# A helical minibinder against a Burkholderiales DUF4760 protein

The starting design was a 91-residue minibinder whose two helices lay along a long helix of its target, a DUF4760 domain-containing protein from Burkholderiales.

Target sequence: MSVADLLQGASNVATAIAAVFTAFGAWAAVRQLRLLEQQSVTSFEDGLVDEYRDIAKDLPLDALLGLEMSAKDVANVLPVFYRYFDLCNQQVFLHKQGRIRADTWVLWKDGIESNLRRPAFARAWAEISARAIGDFDELRALCPPPQATAPKGAA

Starting binder: SKEKLKKIIAQIEAHIRFAEAQIKQYKAQIKALEDKLEEYEKEPNLFPPDPRPKYLKNQIKEAKFLKKPWEIVLKILKKILKAFKALLKAI

A model of the two together, with the target as the first chain:
Amino acid sequence: MSVADLLQGASNVATAIAAVFTAFGAWAAVRQLRLLEQQSVTSFEDGLVDEYRDIAKDLPLDALLGLEMSAKDVANVLPVFYRYFDLCNQQVFLHKQGRIRADTWVLWKDGIESNLRRPAFARAWAEISARAIGDFDELRALCPPPQATAPKGAA
Amino acid sequence: SKEKLKKIIAQIEAHIRFAEAQIKQYKAQIKALEDKLEEYEKEPNLFPPDPRPKYLKNQIKEAKFLKKPWEIVLKILKKILKAFKALLKAI
């Protein structure tokens, strides 16, 4: 085998390596872009989860565990419930815009519906929804408040 | 000639450096994701269930999957480089 034959073989191997490296590099770059997109969507959803956790820290444990709370005790933390309902309303709105992943929305929707069936949340929702006419359109559609006689116009 | 082989060797060395940089970048990304996962798993599960640990675990799996072929490519390139350097010395 001549030196020229060995050098031609080395050149052929180098060409094959460059082609494979280029194809693999392109594939890897596409997969990395997709991974970064998933991280960006997760980061967006993280902000809303963190906001919920901050609100939940201010809610009484009895409310979170689904225990009865007196009207006085609910009234004392009504502003915290207001922030929770505001977050829920935003989550429904963002879901309708297609900005929340489907798997995430299944969990959030179940959580919202479950929370609003809890006694303290239900009382707070009835109170706030009756007083905040014109607010919470998205949450009202998902979790309609109790149908009492409509408040007489606050004119 | 020897100059052509030296150019081929330099090209392979560039591929090796690129693969090493990719592996280092994936290691850093995996570490950052693992640290974030640990942070989320320390938080109490208040309600509803937090989907973030599931998403982070999947992202870590994907990053490890993407790192593995670079490690294989690196090993192969190093063996080829050694063979080509031996050829250069022999001629």

The binder covered a hydrophobic stretch around target Phe21, Phe24 and Trp27, crossed a polar middle near Gln39, and brought its connecting loop beside target Asp46 and Arg53. All structures and binding outcomes were computed, and none was checked by experiment. Each step was made on, and compared with, the best design so far, called the template.

## The aromatic face and the charged patch

The first step put glutamate in place of Ser1 and tyrosine in place of Trp70, and predicted binding stayed about where it was. The tryptophan had spanned target Phe21, Phe24, Gly25 and Ala28. Tyrosine kept only Phe24, although binder His15 now reached target Ile17, and position 1 remained peripheral. Neither swap was kept.

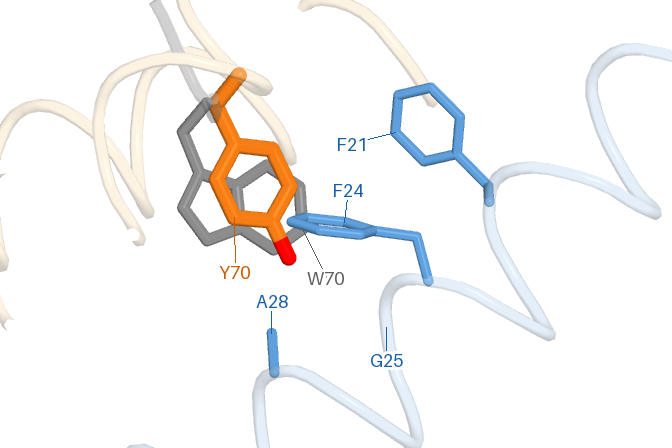
Tyrosine (orange) in place of Trp70 (gray), with target Phe21, Phe24, Gly25 and Ala28 in blue. Here and below, any dashes link polar atoms that lie close in one sampled model; the text follows the consensus of the predictions, so the two can differ.

The variant with tyrosine in place of Asp50 and isoleucine in place of Arg52 was a better predicted binder and became the template. Arg52 had paired with target Asp46 but sat near the like charge of target Arg53. Isoleucine lay against target Glu45 and Asp46, while the tyrosine found target Val49. Relief of repulsion may have helped, but this step did not separate the swaps.

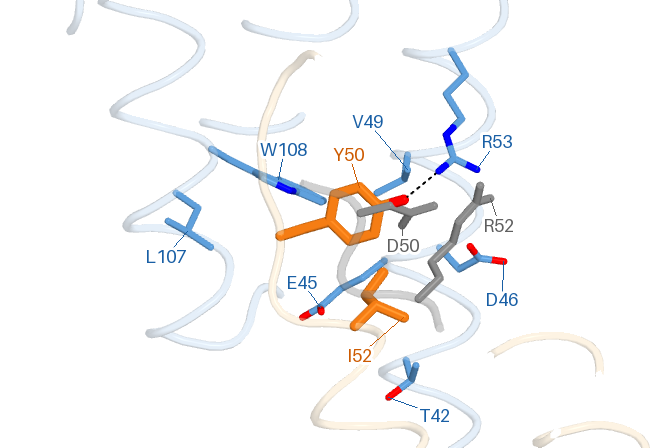
Isoleucine in place of Arg52 and tyrosine in place of Asp50, near target Glu45, Asp46, Val49 and Arg53.

## The polar middle and its flanks

With lysine in place of Ala63 and leucine in place of Phe65, the binder was expected to bind far less strongly, and both were dropped. Neither position had much target contact before or after. Binder Gln29 and Leu33, however, lost hold of target Gln39, so the damage may have been indirect.

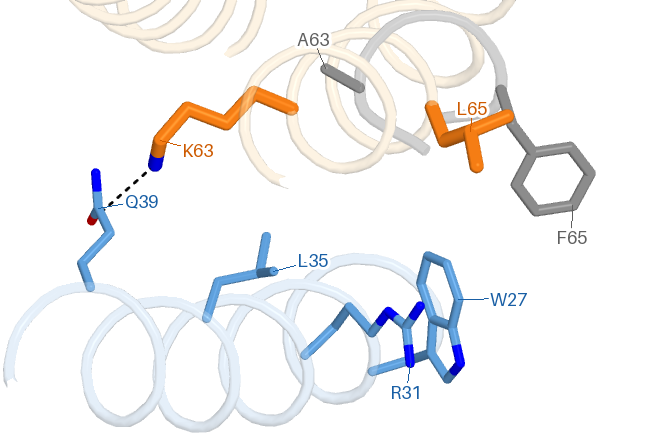
Lysine in place of Ala63 and leucine in place of Phe65, near target Trp27, Arg31, Leu35 and Gln39.

Far weaker binding was computed for leucine in place of Phe18 with arginine in place of Gln59, and the template stood. Phe18 had rested on target Phe21, while Gln59 had hydrogen-bonded to target Thr42 and the Gln38 backbone. The variant could not be placed reliably. Arginine may have overfilled that polar site, but either swap could be responsible.

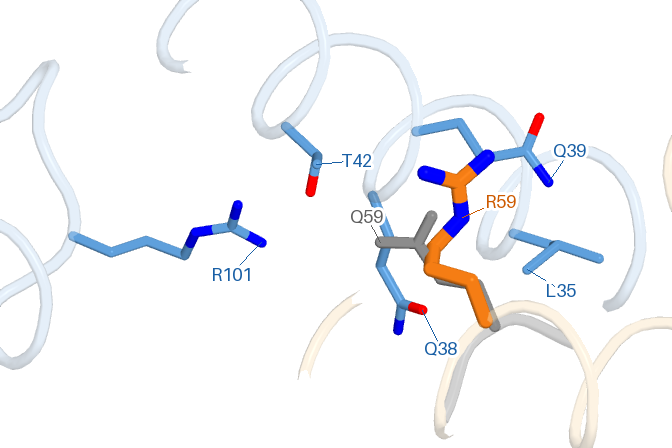
Arginine in place of Gln59, laid onto the template's pose beside target Leu35, Gln38, Gln39 and Thr42.

Serine in place of Leu33 with arginine in place of Tyr55 reduced predicted binding and was set aside. Serine scarcely reached target Gln39, which leucine had covered. Arginine kept a hydrogen bond to target Thr104 and added salt bridges to Glu45 and Asp103, but brought positive charge against target Arg101. That repulsion or the lost packing may have outweighed the new pairs.

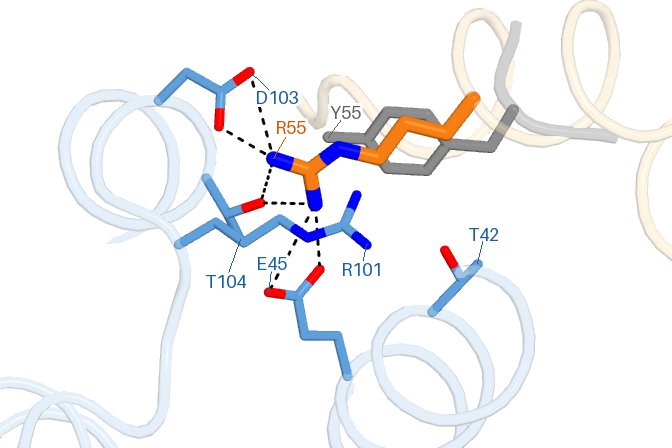
Arginine in place of Tyr55, among target Glu45, Arg101, Asp103 and Thr104.

## Along the long target helix

The binder bearing tyrosine in place of Gln25 and arginine in place of Val73 fell far below the template in predicted binding and was discarded. The tyrosine gained a hydrogen bond to target Gln32 as binder Gln29 lost its own. Val73 had touched target Phe21 and Phe24. Arginine kept only Phe21, which binder His15 and Phe18 no longer reached, so a long, charged side chain plausibly disturbed this aromatic cluster.

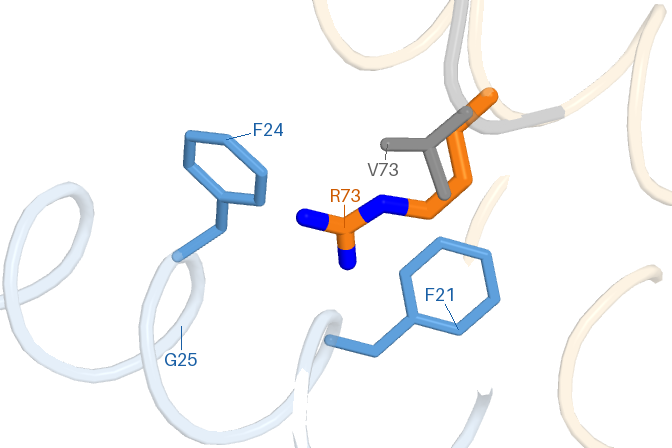
Arginine in place of Val73, beside target Phe21, Phe24 and Gly25.

When it came to leucine in place of His15 and alanine in place of Tyr40, predicted binding hardly moved, and the template stayed. Leucine met target Phe21 as histidine had. Alanine gave up the tyrosine's hydrogen bond and packing with target Asp46, suggesting that these were worth little or that leucine compensated.

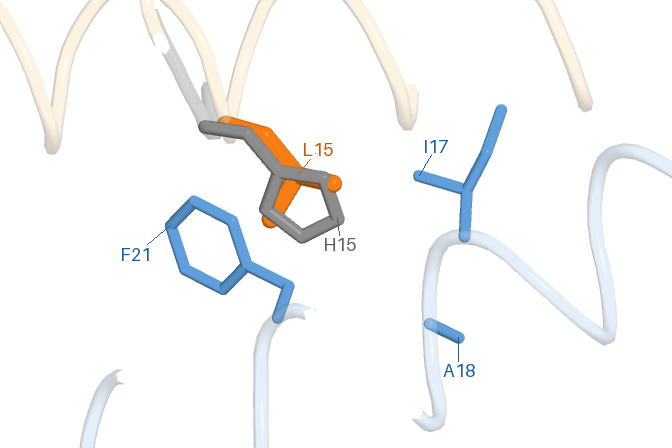
Leucine in place of His15, beside target Ile17, Ala18 and Phe21.

The variant with aspartate in place of Tyr50 and asparagine in place of Gln59 was modelled to bind about as well as the template and was not kept. Position 50 traded contact with target Val49 for a salt bridge to Arg53. The shorter amide at 59 lost target Thr42 but still hydrogen-bonded to Gln38 and lay against Leu35 and Gln39.

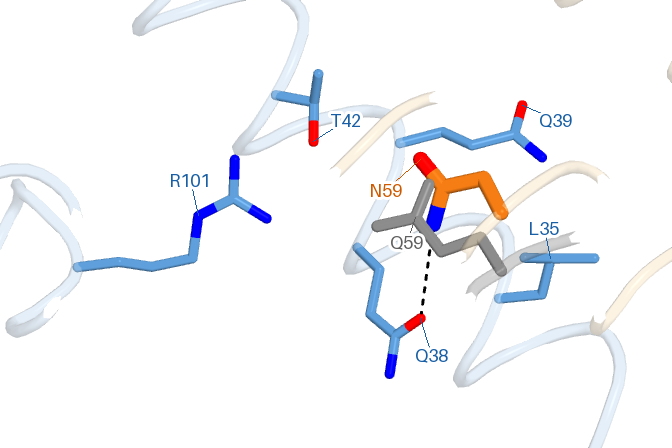
Asparagine in place of Gln59, near target Leu35, Gln38, Gln39 and Thr42.

Given only lysine in place of Leu66, the binder was predicted to bind far less strongly, and the swap was rejected. Leucine, midway along the second helix, had nestled against target Trp27 and Arg31. No dependable binding arrangement emerged for the variant. Lysine probably both spoiled hydrophobic packing and repelled the arginine.

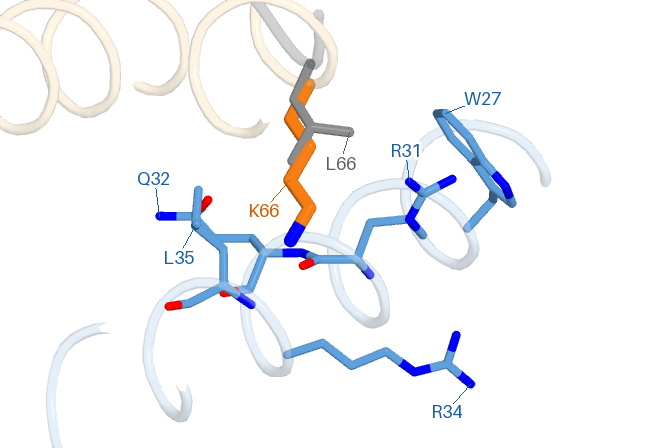
Lysine in place of Leu66, laid onto the template's pose near target Trp27, Arg31 and Arg34.

Essentially unaltered binding was computed for isoleucine in place of Pro69. Both residues leaned on target Phe24, and although proline usually strains a helix, removing it brought no evident benefit. The template kept its proline.

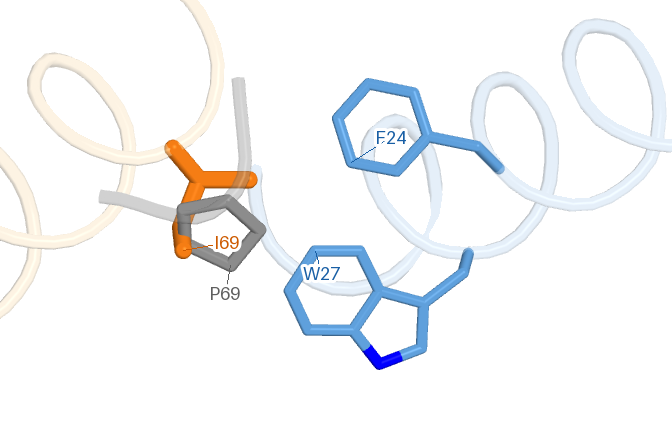
Isoleucine in place of Pro69, beside target Phe24 and Trp27.

## The connecting loop

Proline in place of Asn45 with asparagine in place of Tyr50 improved predicted binding, giving a new template. Position 45 lost its hydrogen bond to target Arg53, and position 50 now only grazed target Val49 and Arg53. Nearby, however, binder Leu46 settled against target Tyr52, and binder Phe47 against target Gly111 and Ser114. The pair may have favored a better-fitting loop shape.

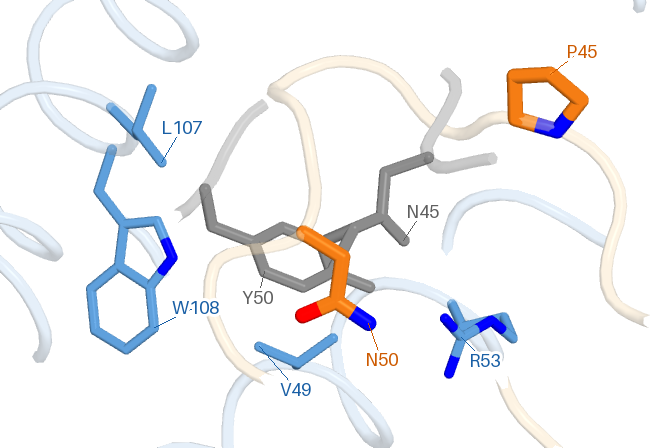
Proline in place of Asn45 and asparagine in place of Tyr50, near target Val49, Arg53, Leu107 and Trp108.

The binder bearing glutamate in place of Phe47 and phenylalanine in place of Leu66 underperformed the template in the prediction and was dropped. Glutamate kept the backbone hydrogen bond to target Tyr52 but lost the ring's contacts with Gly111, Ser114 and Arg118, and binder Pro48 and Pro49 also lost packing. Position 66 still met target Trp27 and Arg31, which points toward the loop as the cause without proving it.

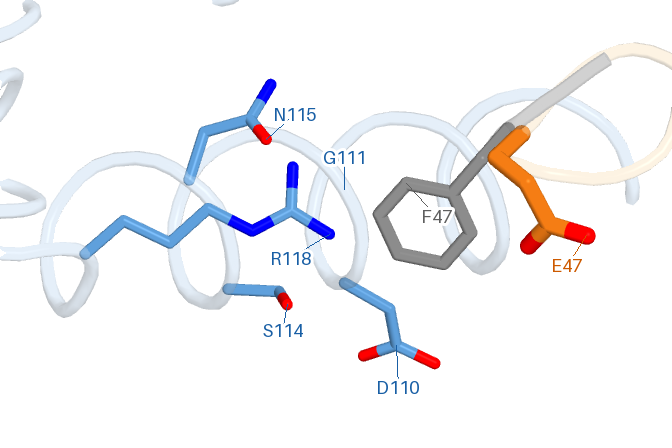
Glutamate in place of Phe47, near target Asp110, Gly111, Ser114 and Arg118.

As for aspartate in place of Asn50, predicted binding stayed about level, and asparagine remained. A glancing contact became a salt bridge to target Arg53, perhaps too exposed to water to be worth much. Restoring the starting residue at no evident cost suggested that the earlier gains did not depend on position 50.

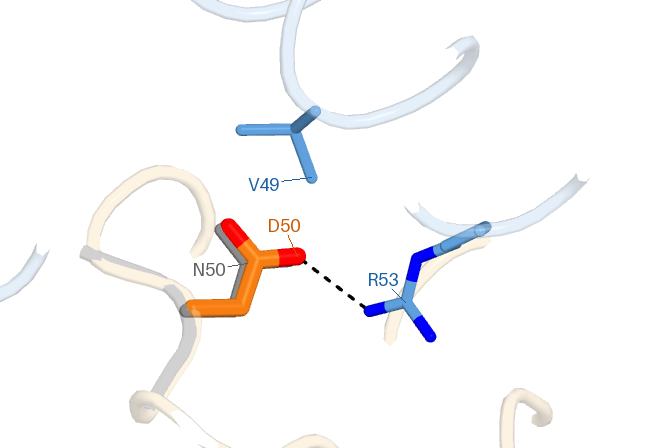
Aspartate in place of Asn50, beside target Val49 and Arg53.

## Toward the ends of the binder helices

The variant with glutamate in place of Leu77 and valine in place of Phe84 was about as good a predicted binder as the template, which was retained. Glutamate only brushed target Phe21, where leucine had packed, and valine lost the phenylalanine's contacts with target Ala10 and Val13. The contacts did not explain why these losses cost so little.

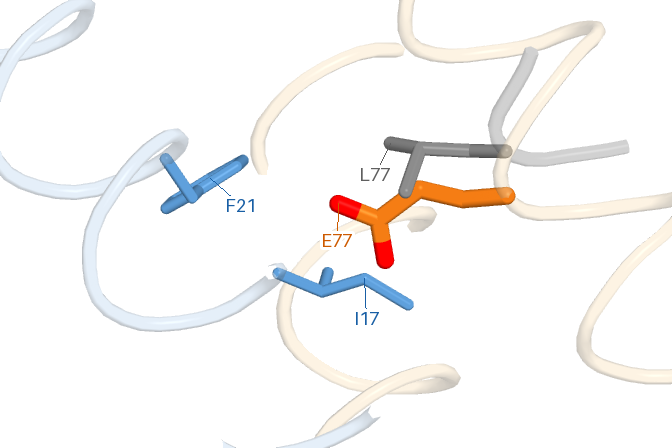
Glutamate in place of Leu77, beside target Ile17 and Phe21.

With lysine in place of Tyr40, the binder was expected to bind more strongly, and the swap was kept. Near the end of the first helix, tyrosine had hydrogen-bonded to target Asp46, whereas lysine formed salt bridges with target Asp46 and Asp50. Charge complementarity was the likely reason, since neither tyrosine nor the earlier alanine could supply it.

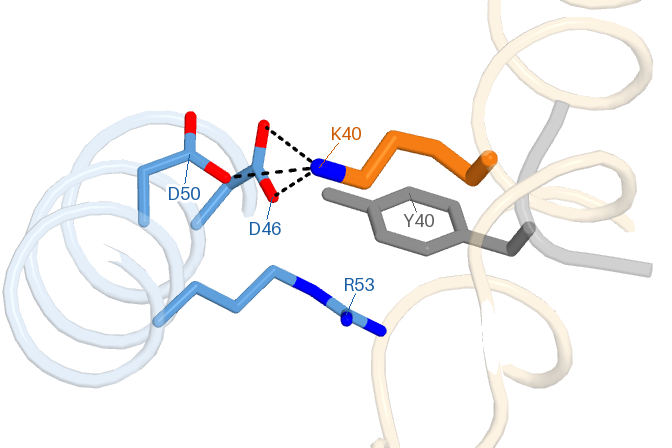
Lysine in place of Tyr40, near target Asp46, Asp50 and Arg53.

## The whole interface

That last variant was the best overall, with far better predicted binding than the start. It differed by Lys40, Pro45, Asn50 and Ile52.

Final binder: SKEKLKKIIAQIEAHIRFAEAQIKQYKAQIKALEDKLEEKEKEPPLFPPNPIPKYLKNQIKEAKFLKKPWEIVLKILKKILKAFKALLKAI

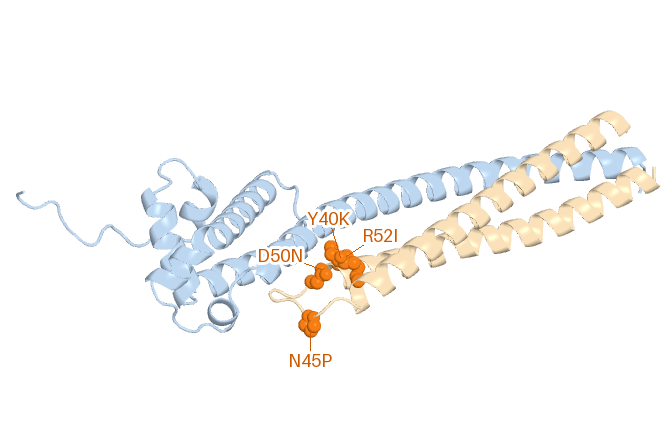
The final complex, with the target pale blue, the binder pale orange and side chains that differ from the start as orange spheres.

The predictions favored a binder that matched the target's chemistry stretch by stretch. On the aromatic face, that meant hydrophobic side chains, most clearly binder Leu66 and probably Val73. In the polar middle, they accepted an amide at binder position 59, with Leu33 and Tyr55 retained. At the charged end, they favored Lys40 facing the target's aspartates, an uncharged Ile52, and a loop carrying Pro45 and Phe47. Binder positions 15, 50, 69, 70, 77 and 84 tolerated the swaps tried.

The clearest thing to avoid was lysine at 66. Positive charge at 55, 59, 63 or 73 and glutamate at 47 also accompanied weaker predicted binding, though each came with a second swap. An added salt bridge did not by itself ensure a predicted gain.